The target is a YecA family protein from Pseudoalteromonas.

Target sequence: MIEFNQADKLALANWLASDEMNKVAMPLAQLEGFLFALVAAPSPIIEDVWVSQALGEKSAELADDKLFALMAFHNDVSEQVFEHGYNLPSRIEIVSPNSANLASNSELHLWAHGFALGIAHYIEPIVSSTQLNSELSEALGMALGYLCFFADLSNDANLCGDVLELITSFAEGYAELIEACVLDAGLVVDEDDGDFA

Starting binder sequence: SGLSSSEVVKEIVKEMKELAEELEEEGASPEEIEEELDEVIEDFVEEYGDDFSDLEIVLMVIIFKLAKESLILKAKAAQ

A model of the two together, with the target as the first chain:
Amino acid sequence: MIEFNQADKLALANWLASDEMNKVAMPLAQLEGFLFALVAAPSPIIEDVWVSQALGEKSAELADDKLFALMAFHNDVSEQVFEHGYNLPSRIEIVSPNSANLASNSELHLWAHGFALGIAHYIEPIVSSTQLNSELSEALGMALGYLCFFADLSNDANLCGDVLELITSFAEGYAELIEACVLDAGLVVDEDDGDFA
Amino acid sequence: SGLSSSEVVKEIVKEMKELAEELEEEGASPEEIEEELDEVIEDFVEEYGDDFSDLEIVLMVIIFKLAKESLILKAKAAQ
Repeated sequence: MIEFNQADKLALANWLASDEMNKVAMPLAQLEGFLFALVAAPSPIIEDVWVSQALGEKSAELADDKLFALMAFHNDVSEQVFEHGYNLPSRIEIVSPNSANLASNSELHLWAHGFALGIAHYIEPIVSSTQLNSELSEALGMALGYLCFFADLSNDANLCGDVLELITSFAEGYAELIEACVLDAGLVVDEDDGDFA
Repeated sequence: SGLSSSEVVKEIVKEMKELAEELEEEGASPEEIEEELDEVIEDFVEEYGDDFSDLEIVLMVIIFKLAKESLILKAKAAQ
């Protein structure tokens, strides 16, 4: 039983990078960071919403086999986060020297950009909560800062080494940290519309 | 400095949320809200840039930009 193998992943990557898609769709590394953020969300993000964000206007005419590939990739990311322990260097390429990761075609940059886009769906009520204790608030701030650092190509390249020392650990612990923050902040999920405040 | 970075983050994000809500009630567009939130982030850097290390400032600004994008996404959904 093969759910999502390397050939499937390569086919998805090539399609996203194709002339048809590449002007509107997230590249695979960006899609992975995006889905990593979404699987950690306190409430599930509706498929139509995230598929539209991932593909732009091309989501309107999506073939069934492409939708299946996207959902299979989503499940693969979820399994890494919740069943295997997310290991960022095994998912995307991190290059040398450290500052080369601050480049528009770097997989780490793309991943961090996708992650930033994904957490926008849920992060503001958590970071602004006055009920969140100081230890969790500091851990959250560090995790968000380290995981998003490479998303902005204008960030100071001299800081790349400091960020790279811990980014893998923050990625591994992110979903559990979000769960802990939501519980400590006393945030309630409205099941009727998924509104989160 | 004696300021906690996490406490400053909470205060600035709270200011951003309150400003976005006020602007939404006044009928501001998401683009107008984003412009005002960018000014809050710029003012933060001017005011606190010497109170924290370079790394701390970069991490805090990242958090403010994330909060901004979350608030803009919410504002777009409300239209």

All structures and outcomes here are computed, so each verdict reflects a predicted interface and not a measured affinity.

The first candidate carries p.Ile63Leu, in helix 3 of the binder, and ranks about level with the starting design. Ile63 lies against the target's Val127 and Gly141, while leucine keeps Gly141 and trades Val127 for Leu144. One aliphatic side chain seems to serve as well as the other here, and Ile63 stays.

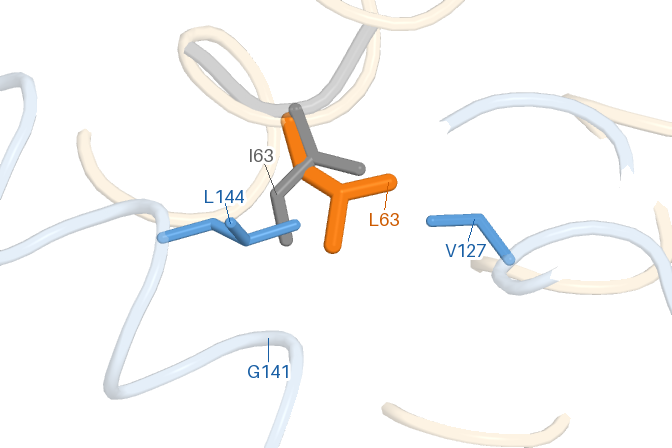
Binder mutation p.Ile63Leu, with the old side chain in gray, the new one in orange and target residues Val127, Gly141 and Leu144 in blue. Only one of the repeated predictions is pictured each time, with dashes for its possible hydrogen bonds; some don't hold up in repeat predictions, and the text doesn't count them.

With p.Val13Arg, in helix 1, predicted affinity is far lower. Valine rests on the target's Val127 and Ser128, whereas the arginine variant cannot be placed on the target with confidence. A long, charged side chain probably fits poorly where a compact hydrophobic one sat, so valine is kept.

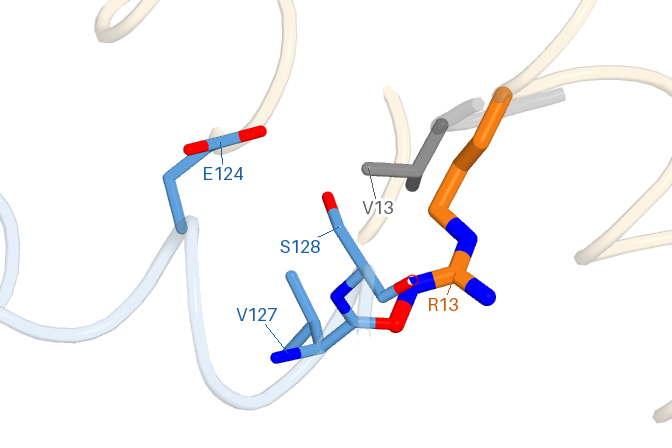
Binder mutation p.Val13Arg beside target residues Glu124, Val127 and Ser128.

Back in helix 3, p.Glu69Thr ranks lower and is dropped. The glutamate only grazes the target's Ala120, yet with threonine the model finds no reliable binding pose. So slight a contact hardly explains the loss. One possibility is that threonine, which branches at the beta carbon, suits the helix less well.

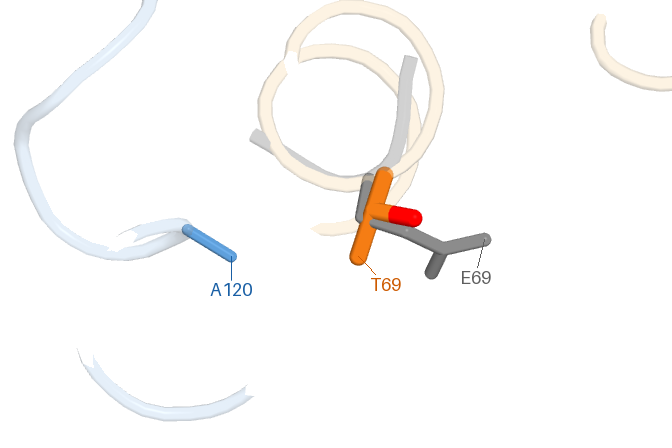
Binder mutation p.Glu69Thr near the target's Ala120.

At the same position, p.Glu69Lys leaves predicted affinity essentially unchanged. Lysine brushes the target's Ala116 and Leu117 as well as Ala120, without settling against any of them. Since reversing the charge is tolerated and threonine is not, helix preference may matter more here than charge. Glu69 remains.

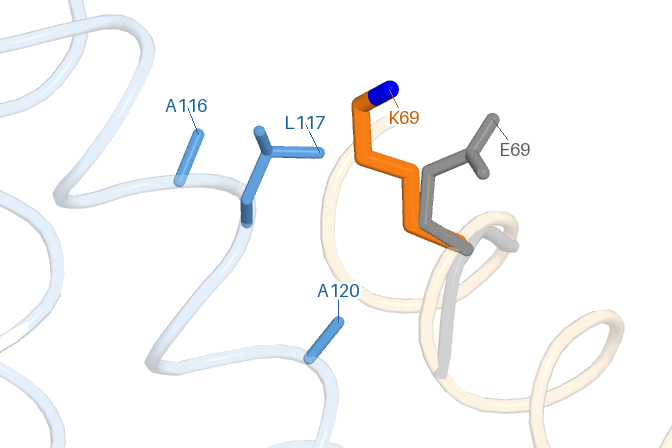
Binder mutation p.Glu69Lys with target residues Ala116, Leu117 and Ala120.

The candidate with p.Lys17Tyr, in helix 1, is predicted to bind more weakly. Lys17 makes only glancing contact with the target's Glu124, and with tyrosine the arrangement of the complex becomes uncertain. Losing a positive charge near that carboxylate could be the cost, as could fitting in a bulky ring. The lysine is retained.

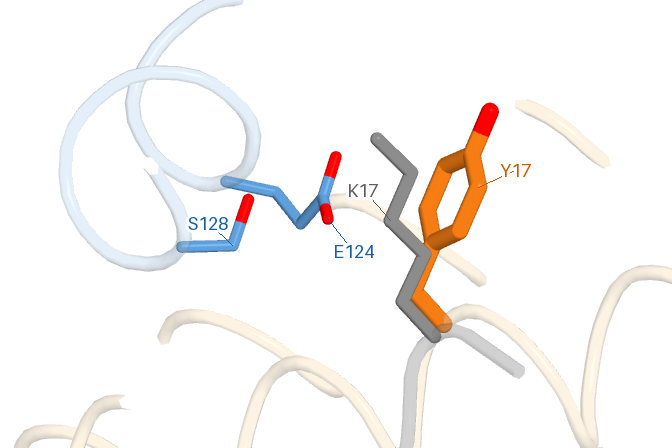
Binder mutation p.Lys17Tyr alongside the target's Glu124 and Ser128.

A turn further along helix 1, p.Ala20Val ranks higher and becomes the best design so far. Neither alanine nor valine makes a persistent contact with the target, so the contacts do not account for the gain. The larger side chain may improve packing within the binder itself. Val20 is carried forward.

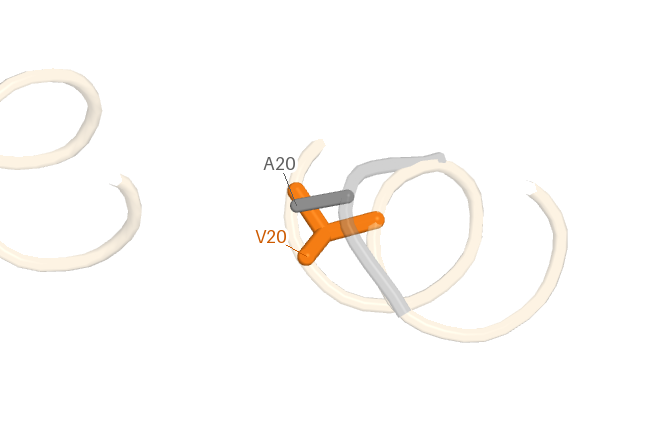
Binder mutation p.Ala20Val, with no target residue near enough to be drawn.

On that background, p.Leu66Phe in helix 3 is far less likely to bind, by the model. Leu66 nestles among the target's Ala116, Ile119, Leu144 and Cys148, but no dependable pose emerges with phenylalanine. Both residues are hydrophobic, which points to shape as the problem: the pocket probably cannot take a larger, rigid ring. Leu66 stays.

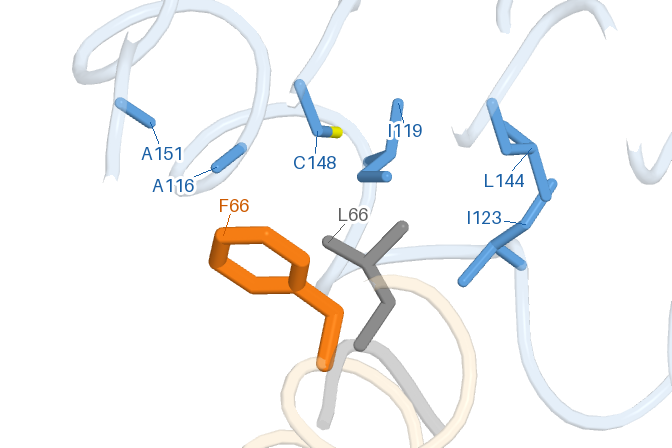
Binder mutation p.Leu66Phe among target residues Ala116, Ile119, Ile123, Leu144, Cys148 and Ala151.

One turn earlier in the helix, p.Ile62Gln ranks far lower than the best design so far and is discarded. Isoleucine sits against the target's Gly145 and Phe149, while glutamine merely skims Gly145, Cys148, Asp152 and Asn155. A glycine leaves a shallow hollow on a helix surface, and a branched hydrocarbon presumably fills this one much better than a flexible amide that needs hydrogen bond partners.

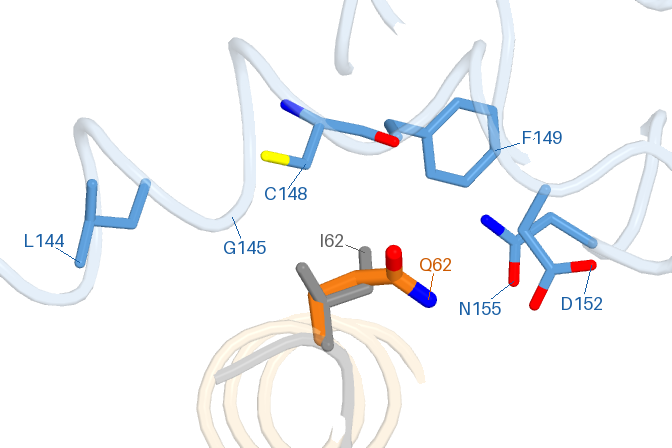
Binder mutation p.Ile62Gln facing target residues that include Gly145, Cys148, Phe149, Asp152 and Asn155.

For p.Ser70Val, also in helix 3, predicted affinity is much lower. Ser70 hydrogen bonds to the backbone of the target's Ala120 and fits closely against Ala120 and Glu124. With valine, the model loses confidence in how the proteins meet. Valine has no hydroxyl to make that bond and may also crowd the site, so the serine is kept.

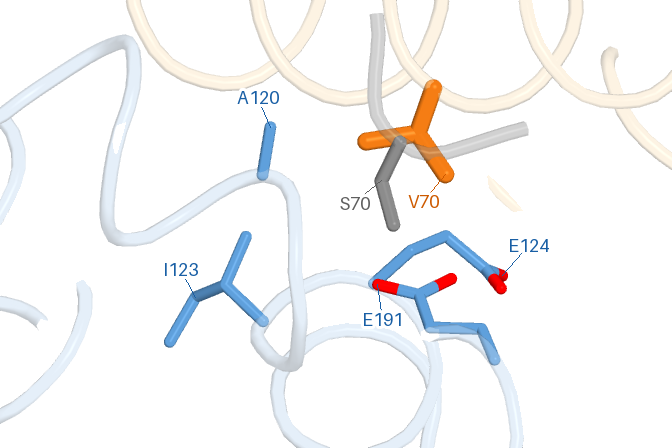
Binder mutation p.Ser70Val with the target's Ala120, Ile123, Glu124 and Glu191.

The candidate with p.Ala67Val, in the same helix, is predicted to bind more tightly. Alanine scarcely reaches the target's Glu124, whereas valine makes a hydrophobic contact with its Val127. Helix 1 changes its contacts too: the binder's Lys17 now lies against the target's Glu124 and forms a salt bridge with it. In exchange, the binder's Ser6 loses its packing against the target's Ser137, Lys10 loses a hydrogen bond to that serine, and Val13 comes away from Val127. The gain may therefore reflect both the new packing and this wider rearrangement. Val67 joins Val20 in the best design so far.

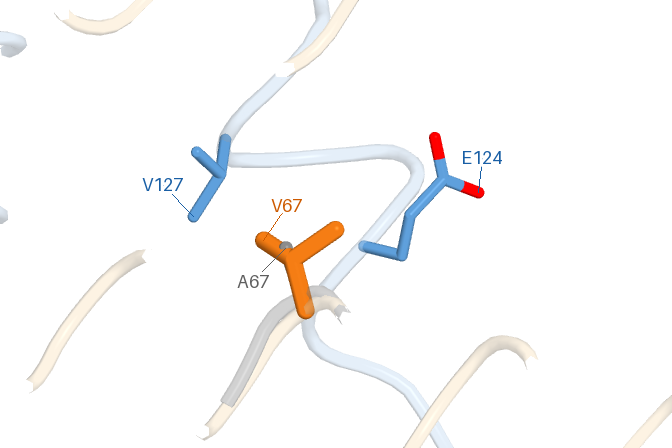
Binder mutation p.Ala67Val next to target residues Glu124 and Val127.

In helix 1, p.Lys10Gln makes no appreciable difference to the ranking. In this background the lysine only lightly touches the target's Ser129, Leu132 and Ser137, and glutamine keeps just a faint contact with Ser129. The positive charge appears to contribute little, and Lys10 is left in place.

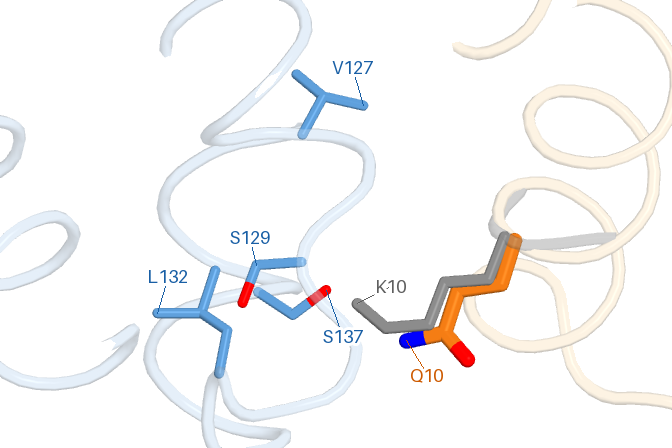
Binder mutation p.Lys10Gln near the target's Val127, Ser129, Leu132 and Ser137.

Near the start of helix 3, p.Val58Ile lowers predicted affinity. Valine contacts both Phe149 and Leu159 of the target, but isoleucine holds only Phe149. The larger residue thus loses a partner, perhaps because its extra carbon forces a less comfortable fit. Val58 is retained.

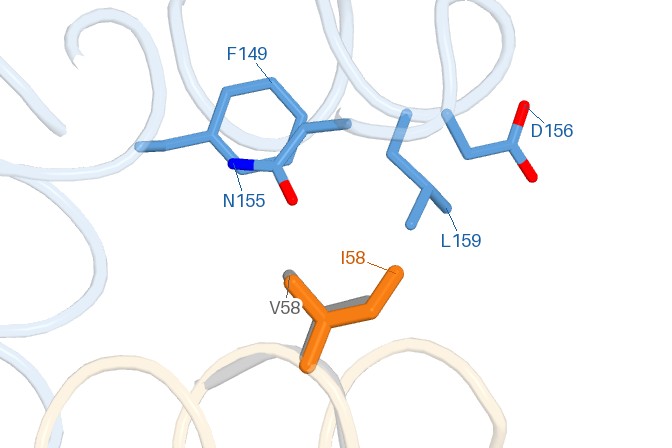
Binder mutation p.Val58Ile with target residues Phe149, Asn155, Asp156 and Leu159.

Further along that helix, p.Leu71Lys makes the design less likely to bind, by the model. Lysine lies against the target's Glu124 as leucine did and adds a salt bridge to it, but the binder's Lys17 loses both its packing and its salt bridge with the same glutamate. The two lysines seem to compete for one carboxylate, so the new ion pair only replaces an existing one. Leu71 stays.

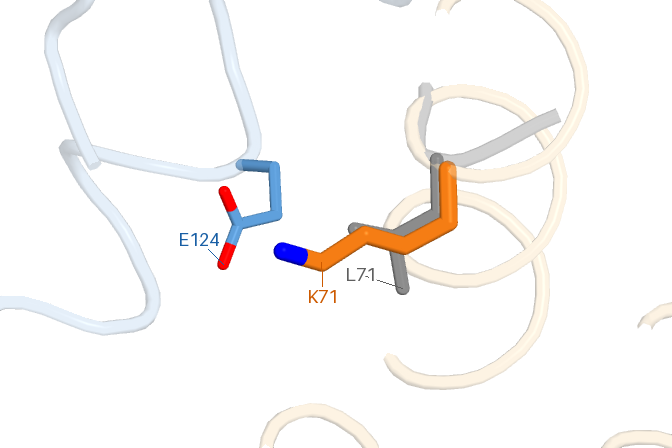
Binder mutation p.Leu71Lys beside the target's Glu124.

Position 63 of the binder changes again in p.Ile63Lys, which is predicted to bind far more weakly and is not kept. Here isoleucine covers the target's Gly141, while lysine leaves it and leans on Val127. Given that leucine was tolerated earlier, the likely requirement is a nonpolar side chain over the glycine, where burying a charge would be costly.

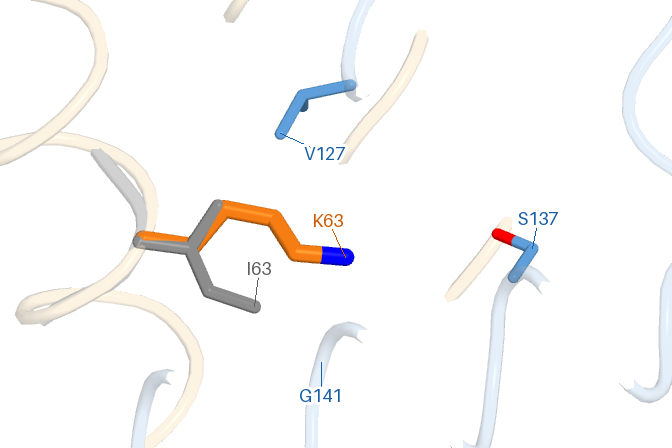
Binder mutation p.Ile63Lys with target residues Val127, Ser137 and Gly141.

With p.Leu59Phe, a turn earlier in helix 3, predicted affinity is higher. Leucine contacts the target's Gly145 and Tyr146, and phenylalanine keeps both while also reaching Met142. There appears to be room for a broad ring here, and methionine and tyrosine are both good neighbors for an aromatic side chain. Phe59 is added to the best design so far.

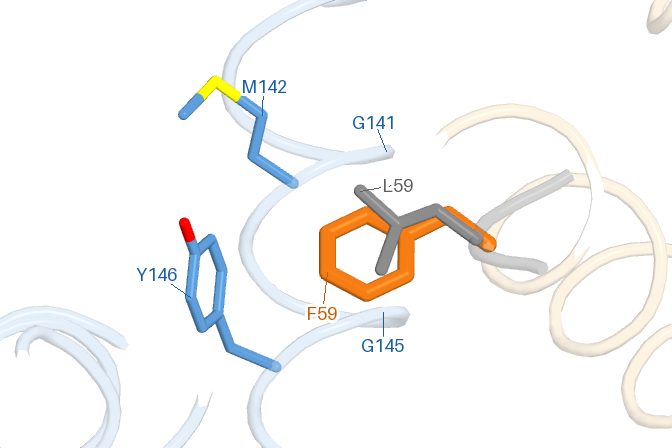
Binder mutation p.Leu59Phe against the target's Gly141, Met142, Gly145 and Tyr146.

The candidate with p.Glu24Met, in helix 1, ranks about the same as the best design so far. Neither glutamate nor methionine engages the target consistently, so the added hydrophobic surface presumably has no partner across the interface. Glu24 is kept.

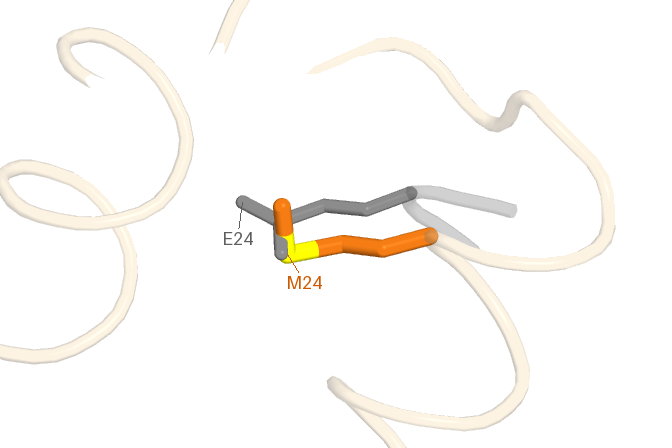
Binder mutation p.Glu24Met, with no target residue close enough to appear.

The best design overall combines p.Ala20Val, p.Leu59Phe and p.Ala67Val. It ranks far higher than the starting design, and its interface is predicted with confidence.

Final binder sequence: SGLSSSEVVKEIVKEMKELVEELEEEGASPEEIEEELDEVIEDFVEEYGDDFSDLEIVFMVIIFKLVKESLILKAKAAQ

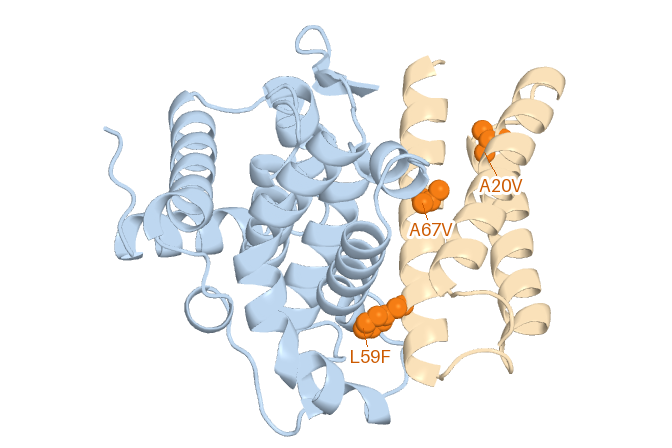
The final complex, with the target in pale blue, the binder in pale orange and the changed binder side chains Val20, Phe59 and Val67 as orange spheres.

For this target, the predictions favor a binder helix with a closely fitted hydrophobic face. At one end of helix 3, Leu55 and Val58 meet the target's Leu159 and Phe149. In the middle, Phe59, Ile62 and Ile63 cover the surface around the target's Gly141 and Gly145, Leu66 fills the pocket lined by its Ala116, Ile119, Leu144 and Cys148, and Val67 reaches its Val127. Toward the other end, the binder's Leu73 rests on the target's Ala120 and His121. Size has to be judged at each binder position: the model prefers phenylalanine to leucine at 59 but the reverse at 66, and valine to both alanine at 67 and isoleucine at 58, while 63 accepts isoleucine or leucine.

Around that face, the favored design keeps a small hydrogen bond donor, Ser70, at the backbone of the target's Ala120. The binder's Lys17 and Lys74 form salt bridges with the target's Glu124, with Leu71 alongside, and the binder's Lys65 pairs with the target's Asp152, though Lys65 and Lys74 were never varied. Away from the interface, valine is preferred to alanine at binder position 20. The predictions argue against glutamine at 62, long positively charged side chains at 13 or 63, beta-branched replacements at 69 or 70, tyrosine at 17, and a lysine at 71 that may compete for a glutamate that is already paired.